The target was an AbfB domain-containing protein from Streptomyces sp. NRRL S-350.

Target sequence: SPAGDKADATWIVRTGLADSSCLSFESANKPGQFLHHSAFELYLNADNGGGTFAQDATFCPTPGNSGQGSSFRSANYPTKYLRHYAYTAYIASNGGSNSWDSATSWAADTSWLVAQPWS

Starting nanobody, numbered sequentially along the chain: QVQLQESGGGLVQAGGSLRLSCAASGNTSNILAMGWYRQAPGKEREFVASILSIGLTFYADSVKGRFTISRDNAKNTVYLQMNSLKPEDTAVYYCAVALSVYIGKYTEPDYWGQGTQVTVSS

Here is the predicted structure of the unmutated complex.
Amino acid sequence: SPAGDKADATWIVRTGLADSSCLSFESANKPGQFLHHSAFELYLNADNGGGTFAQDATFCPTPGNSGQGSSFRSANYPTKYLRHYAYTAYIASNGGSNSWDSATSWAADTSWLVAQPWS
Amino acid sequence: QVQLQESGGGLVQAGGSLRLSCAASGNTSNILAMGWYRQAPGKEREFVASILSIGLTFYADSVKGRFTISRDNAKNTVYLQMNSLKPEDTAVYYCAVALSVYIGKYTEPDYWGQGTQVTVSS
Repeated sequence: SPAGDKADATWIVRTGLADSSCLSFESANKPGQFLHHSAFELYLNADNGGGTFAQDATFCPTPGNSGQGSSFRSANYPTKYLRHYAYTAYIASNGGSNSWDSATSWAADTSWLVAQPWS
Repeated sequence: QVQLQESGGGLVQAGGSLRLSCAASGNTSNILAMGWYRQAPGKEREFVASILSIGLTFYADSVKGRFTISRDNAKNTVYLQMNSLKPEDTAVYYCAVALSVYIGKYTEPDYWGQGTQVTVSS
């Protein structure tokens, strides 16, 4: 259920599996499983050690597309950004062919506020 | 293992400036966060500033506008520029490193330096 799933999600940020200047997101609840895209939707799966998986699981920070916060560009699809859209997550371009590529609110939907980790 | 070496501490007059450095050595390729804590005599260790590998910075309210953290990823070194120093800034300053951070909750640093004394005289 959406409520139960949200309550259980805990994330660990690590340096990117394909690029240490970028980031990867590991599930604290399922150690060794990383957020990655497949067909531009996001999934959680174990690192299989392959280069494609590493690239699919690597997200590179840029200044927030809204002018606030940060945006996270896919390492291997550089026009697509981590986006929350219709209560779920994708990698999305501004104006592409998928429904989650809608230009409506794209800049805000791809901009993330990062909580302070050490206070 | 990661080893941390602080430098740049010392005695300075109120209103003055100091720049702290902390160099990381060892297994440094996966360092996500670097930062500084401080501890005055008889007080608990408190957060000062941190910076992520991606350049995002965070500051304690007591130092905002006076202190600036920066990082040289190629040298695995973090810097703390401390301006407009006050006697209340007197403390041992500790470098800290984390290899990963939790989103939305406190992460205990994985490695700590030995500390460098900063003394601000009135």

All structures and outcomes described here came from model predictions, and none from experiment.

The first mutant carried A96L, in the binder's CDR3. The starting design, which served as the parent, could not be placed reliably on the target, so A96 had no known contacts. Predicted affinity was lower with leucine. The mutant also lacked a dependable pose, leaving no structural explanation for the cost of the larger side chain.

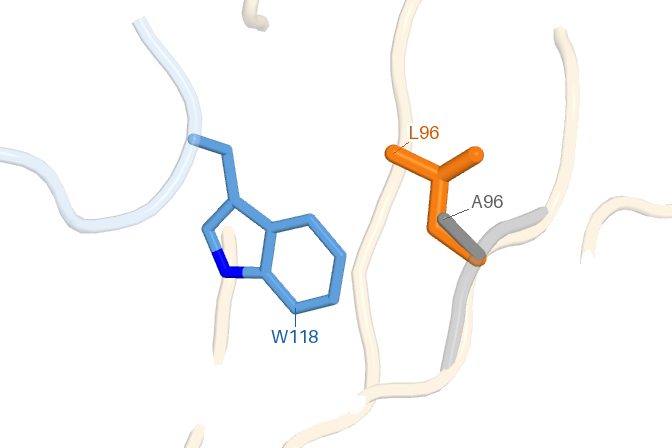
A96L near target W118, with the old binder laid onto the new pose, the old side chain gray, the new one orange and target residues blue. Each close-up shows one of several predicted models, with close polar atoms joined by dashes; only those that persist from model to model count as bonds in the text.

G104L replaced a CDR3 glycine whose partners were likewise unknown. This mutant was a poorer predicted binder than the parent, and its placement remained uncertain. Glycine allows backbone angles that leucine disfavors, so the loop may have lost a useful shape.

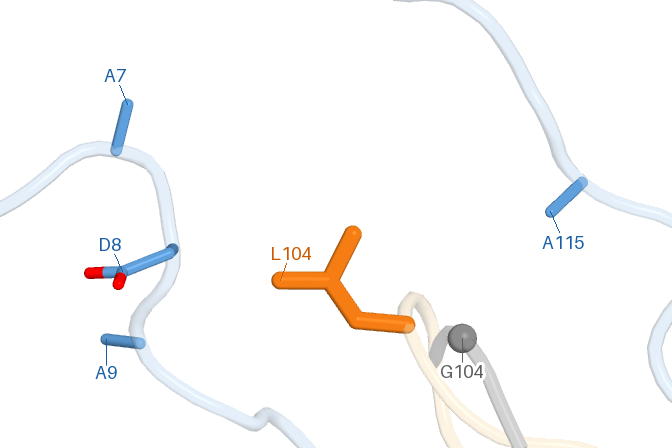
G104L with target residues A7, D8, A9 and A115.

In CDR2, F58H exchanged a phenylalanine with no established contacts for a smaller, more polar ring. Predicted binding was essentially unchanged, and the parent was kept. No reliable pose emerged, so the result said little about what this position needed.

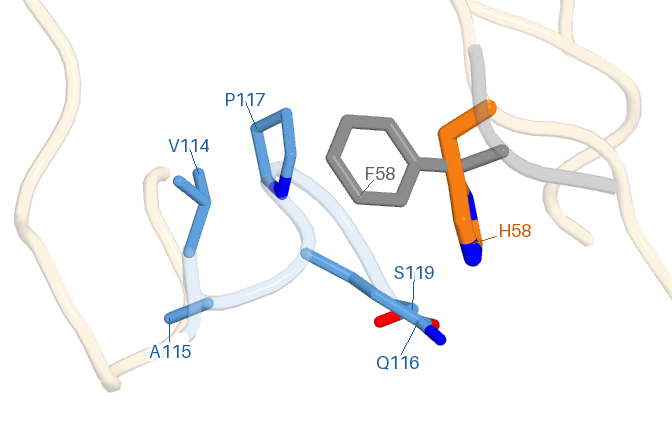
F58H beside target residues V114 to P117 and S119.

L32K/F58I/K105R altered one residue in each CDR, none with identifiable partners in the parent. The combination was inferior by the score. It added a charge in CDR1, removed a ring from CDR2 and exchanged one basic residue for another in CDR3, but the pose stayed unresolved and the loss could not be assigned to any one mutation.

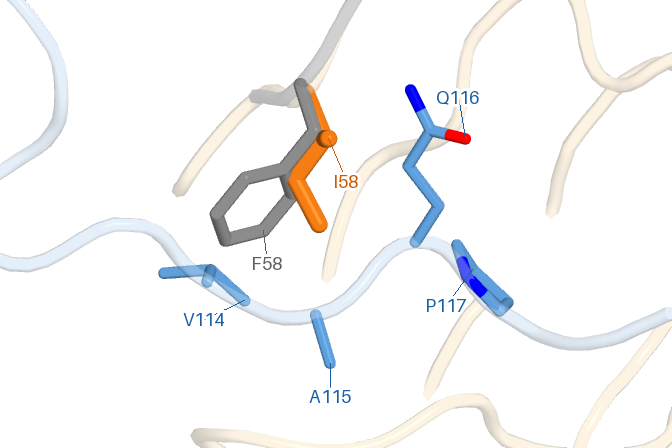
F58I with target residues V114 to P117, the old binder laid onto the new pose.

I31K/V97F put a charge into CDR1 and an aromatic ring into CDR3, replacing two branched hydrophobic residues whose contacts were unknown. The pair was expected to be a weaker binder. With the complex still ill defined, there was no telling which mutation was responsible.

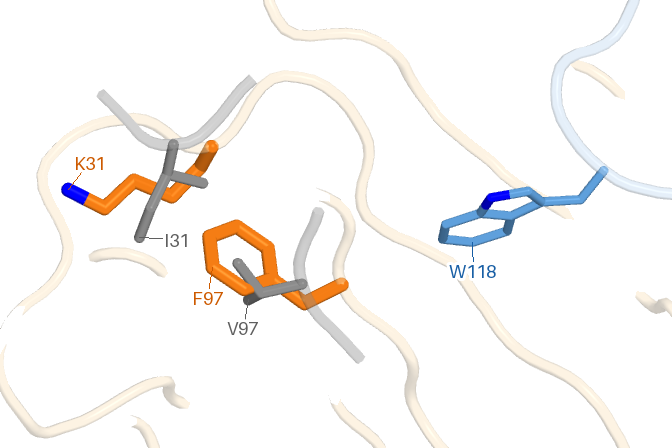
V97F and I31K, shown with target W118.

M34T shortened a CDR1 methionine that had no assignable target contact. Predicted affinity fell, and the mutant found no dependable pose. This methionine usually points into a nanobody's core, so a small polar replacement may have weakened the support beneath the loop.

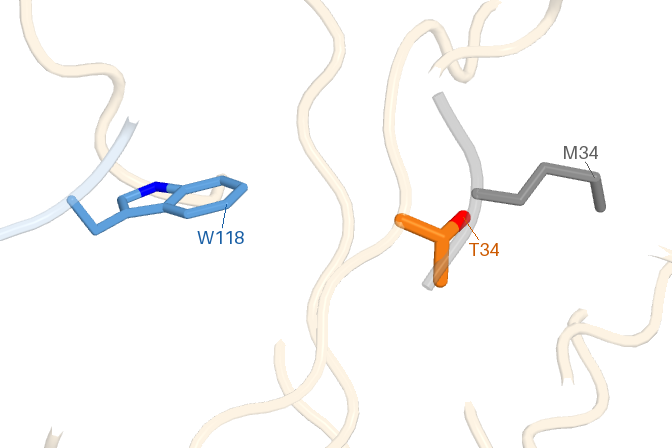
M34T, shown with target W118.

S53E introduced a negative charge into CDR2, in place of a serine whose surroundings at the interface were undetermined. The result was a poorer predicted binder, again without a trustworthy placement. Serine's small size or neutral hydroxyl may have mattered, though no contacts were available to test the idea.

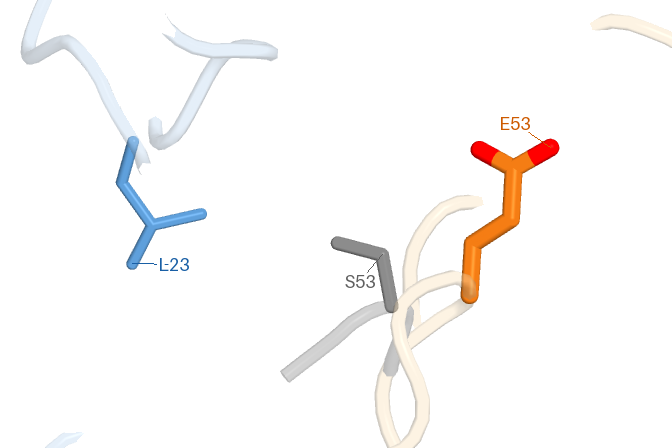
S53E near target L23.

Further along CDR2, L56F exchanged a leucine with no defined partners for an aromatic residue. Predicted binding was weaker than the parent's. The pose remained uncertain and offered no explanation.

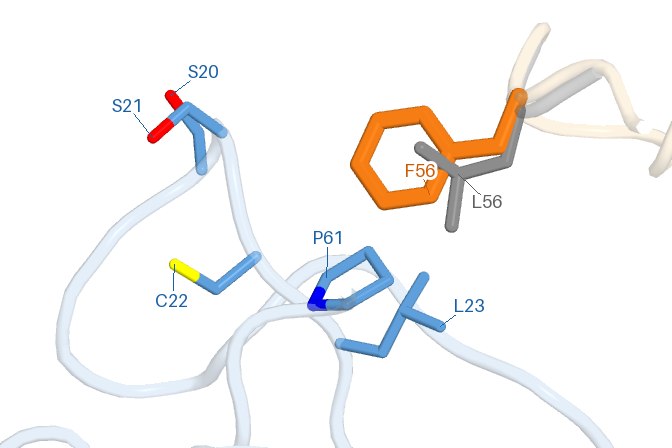
L56F with target residues S20 to L23 and P61, the old binder laid onto the new pose.

V101Y replaced a CDR3 valine, also without known contacts, with tyrosine. Predicted affinity was far higher, and this mutant became the parent. The binder now had a defined pose. Y101 packed against target V13, A115, Q116 and P117, and hydrogen bonded to the backbone of A115, while its own backbone paired with that of V13. Tyrosine offers a broad ring and a hydroxyl, and it probably anchored CDR3 by bridging the target's V13 strand and C-terminal loop, a span that valine would struggle to cover.

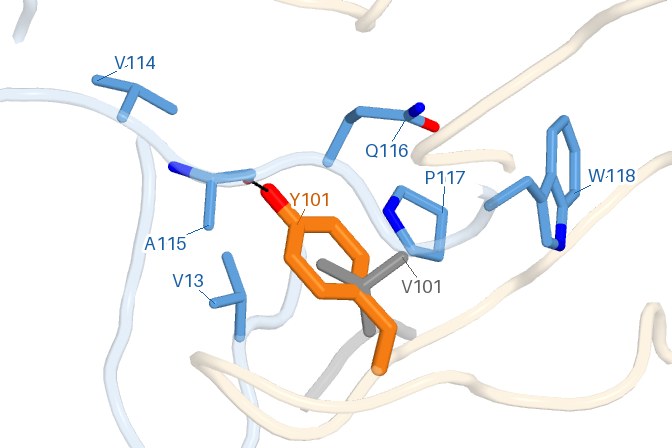
V101Y with target residues V13 and V114 to W118.

Y106K changed a CDR3 tyrosine that rested against target W118 in the new parent. The mutant was inferior by the score. K106 lay against target S119 instead, and binder F58 gained contact with target P117. However, binder S50 lost its hydrogen bond to target Q116, and Y101 no longer packed against target A115 or Q116. A flexible, charged chain was probably a poor substitute for a ring beside tryptophan.

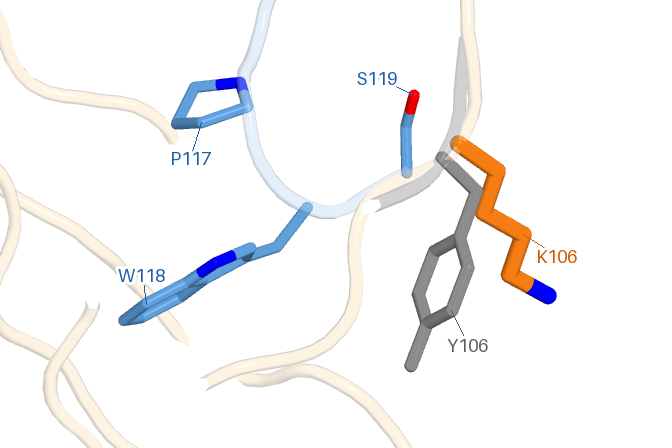
Y106K with target residues P117, W118 and S119.

S53A/L99F changed two residues with only light contacts: S53 in CDR2 grazed target T15, S20 and L23, and L99 in CDR3 grazed target V13 and R14. Predicted binding weakened. A53 retained only a faint contact with S20, while F99 kept the leucine's marginal ones. Binder L52 and F58 gained packing on target P117, but the S50 hydrogen bond to target Q116 disappeared, as did the packing of Y101 on target A115 and of I103 on target F25. Removing the serine hydroxyl was a plausible cause, although it was not tested alone.

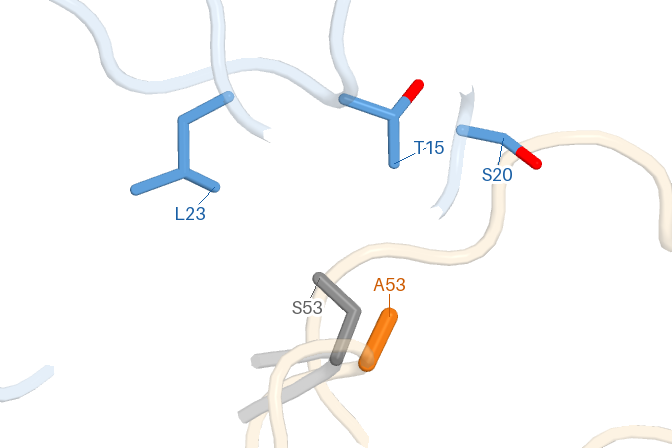
S53A with target residues T15, S20 and L23.

S53A/Y106K removed both the serine near target T15, S20 and L23 and the tyrosine against target W118. This mutant was a far poorer predicted binder, and it could no longer be placed reliably. Because Y106K alone had cost less and preserved a pose, S53A accounted for the additional loss in this background. The serine apparently mattered more than its light contacts suggested.

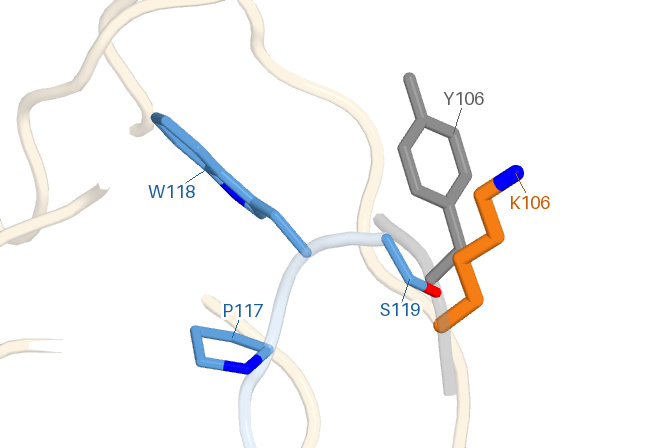
Y106K, from the double mutant, with target residues P117, W118 and S119.

A33I/S53A enlarged a CDR1 alanine that packed against target P117 and W118, and again changed the serine bordering target T15, S20 and L23. Predicted affinity was much lower, and the defined pose was lost. No new contacts could be read, and the isoleucine's effect could not be separated from that of S53A, which had now appeared in several mutants with weaker predicted binding.

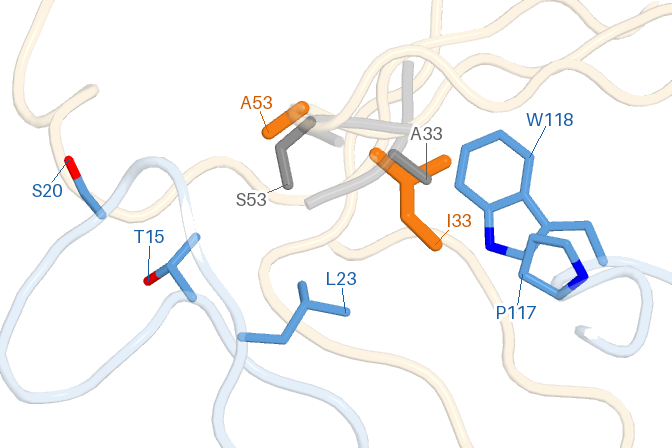
A33I and S53A with target residues T15, S20, L23, P117 and W118.

I103A trimmed a CDR3 isoleucine that packed against target W11, V13 and F25 and formed a backbone hydrogen bond with W11. The mutant was expected to be a weaker binder. Alanine kept the hydrogen bond and the packing on W11 but did not reach V13 or F25. Binder L52 and F58 picked up target P117, whereas S50 lost its hydrogen bond to target Q116, Y101 its packing on target A115, and T107 its backbone bond to target P117. Backbone pairing was evidently not enough, and this hydrophobic patch seemed to need a larger side chain to cover it.

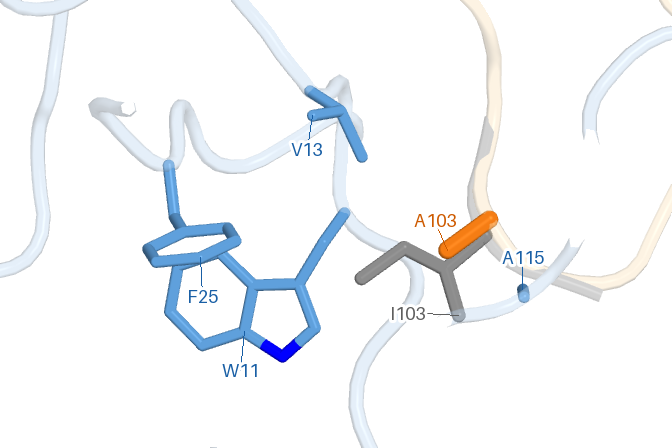
I103A with target residues W11, V13, F25 and A115.

I54A/L99F shortened a CDR2 isoleucine lying against target L23 and P61, and enlarged the CDR3 leucine that brushed target V13 and R14. The pair was superior by the score and became the parent. A54 kept both contacts and added target C22, while F99 remained peripheral. Binder S53 now hydrogen bonded to the backbone of target S20, Y37 bonded to the backbone of target W118, and N30 packed on target T15. In exchange, binder A33 lost its packing on target P117, Y101 its packing on target A115, and S50 its bond to target Q116. The smaller residue at 54 may have let CDR2 settle closer, though neither mutation was tested alone. The new bond from S53 also suggested why alanine or glutamate might suit that position poorly.

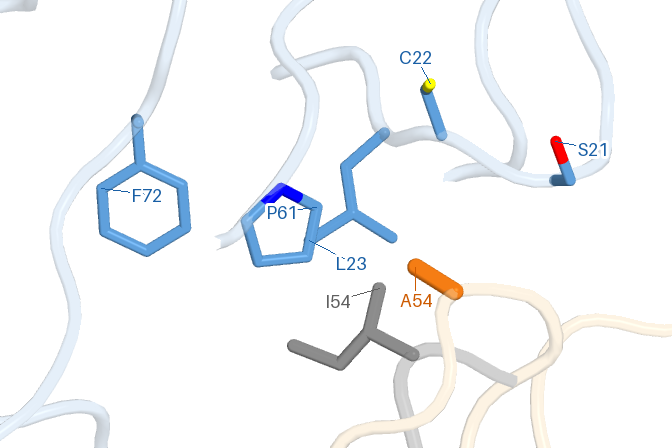
I54A with target residues S21, C22, L23, P61 and F72.

I31V/G104S/E108I changed three residues at the margins of the interface. I31 in CDR1 made slight contact with target T15, as G104 and E108 in CDR3 did with target A115 and W118, respectively. Predicted binding was weaker. V31 still grazed T15, S104 grazed target T10, and I108 had no consistent partner. The binder gained packing from F47 to target Q116 and from Y106 to target S119, along with a backbone bond from T107 to target P117. However, Y37 and Y101 lost their hydrogen bonds to the backbone of target W118 and A115. Those losses may have outweighed the gains. Replacing G104 had also lowered predicted affinity earlier, but here its share was unknown.

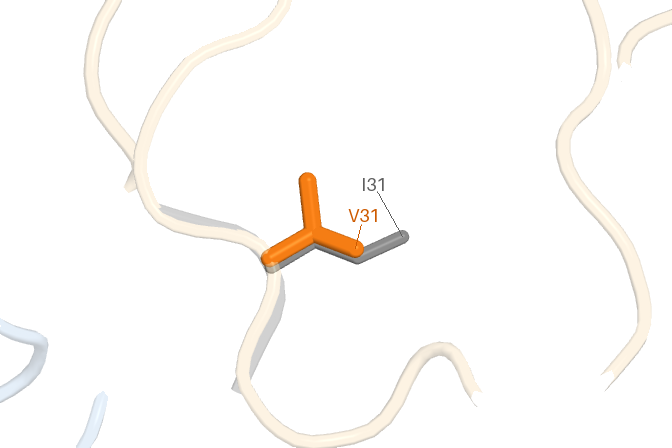
I31V, with no target residue close enough to be drawn.

A33I/F58Y/K105R touched all three CDRs. In the parent, A33 packed against target W118, F58 packed against target Q116 and P117, and K105 had no persistent contact. The mutant was a better predicted binder and was carried forward. I33 reached both P117 and W118, Y58 preserved the ring's contacts, and R105 lightly met target T10. Binder L52 gained packing on target P117 and I103 on target V114, although Y37 lost its hydrogen bond to target W118. Fuller hydrophobic coverage of the target's C-terminal loop was a likely reason, but no single mutation could be credited. A33I and K105R had each appeared in an inferior combination, a reminder that a mutant's outcome need not reflect each of its parts.

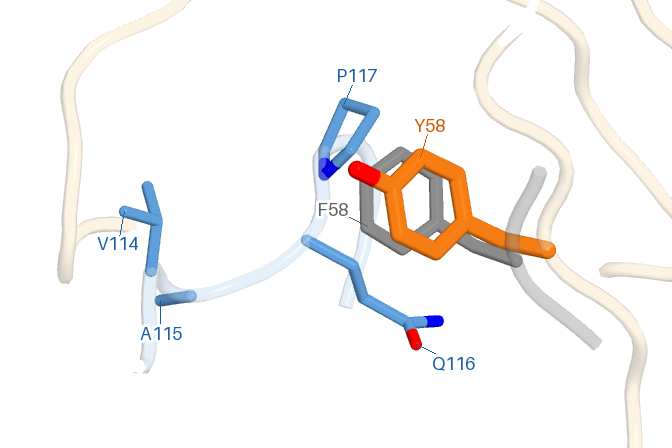
F58Y with target residues V114 to P117.

The best design overall was therefore A33I/I54A/F58Y/L99F/V101Y/K105R. Its predicted affinity was far higher than that of the starting design, and its interface was modelled with moderate confidence.

Best design: QVQLQESGGGLVQAGGSLRLSCAASGNTSNILIMGWYRQAPGKEREFVASILSAGLTYYADSVKGRFTISRDNAKNTVYLQMNSLKPEDTAVYYCAVAFSYYIGRYTEPDYWGQGTQVTVSS

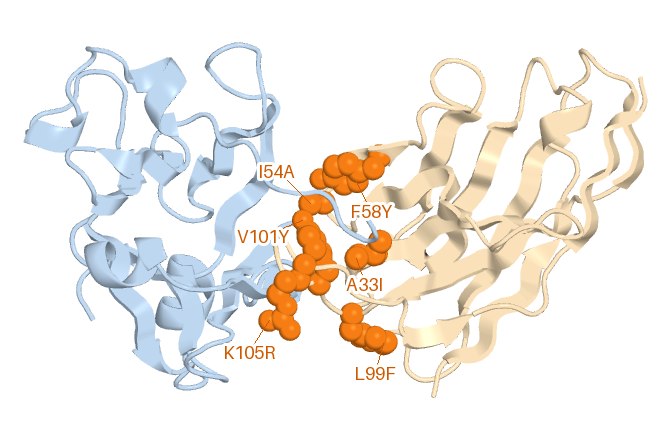
The whole final complex, with the target pale blue, the binder pale orange and side chains that differ from the start as orange spheres.

Against this target, the predictions favored a CDR3 that paired with the strand from W11 to V13 and covered it with large side chains. Tyrosine at binder position 101 had the clearest support, linking target V13 to A115, Q116 and P117. Position 103 favored a bulky hydrophobic residue over target W11 and V13, with binder Y102 between them resting on target I12 and A28.

The predictions also favored enclosing target W118 in mostly aromatic and nonpolar residues. Binder I33, Y37, F47, S50, A96, A98, Y106 and P109 surrounded it, while L52 and Y58 covered the neighboring target P117. Of these, the ring at 106 was directly supported by a single mutation. Toward target S20, C22, L23 and P61, the preferred CDR2 had serine at 53 for a hydrogen bond, leucine at 56 and, less certainly, a small residue at 54. Binder N30 and L32 completed the interface around target T15.

The changes to avoid, by these predictions, were lysine at 106, alanine at 103 and replacement of S53. Extra bulk at 56, 96 or 104 and threonine at 34 were also disfavored, though these were tested only before the binder had a defined pose.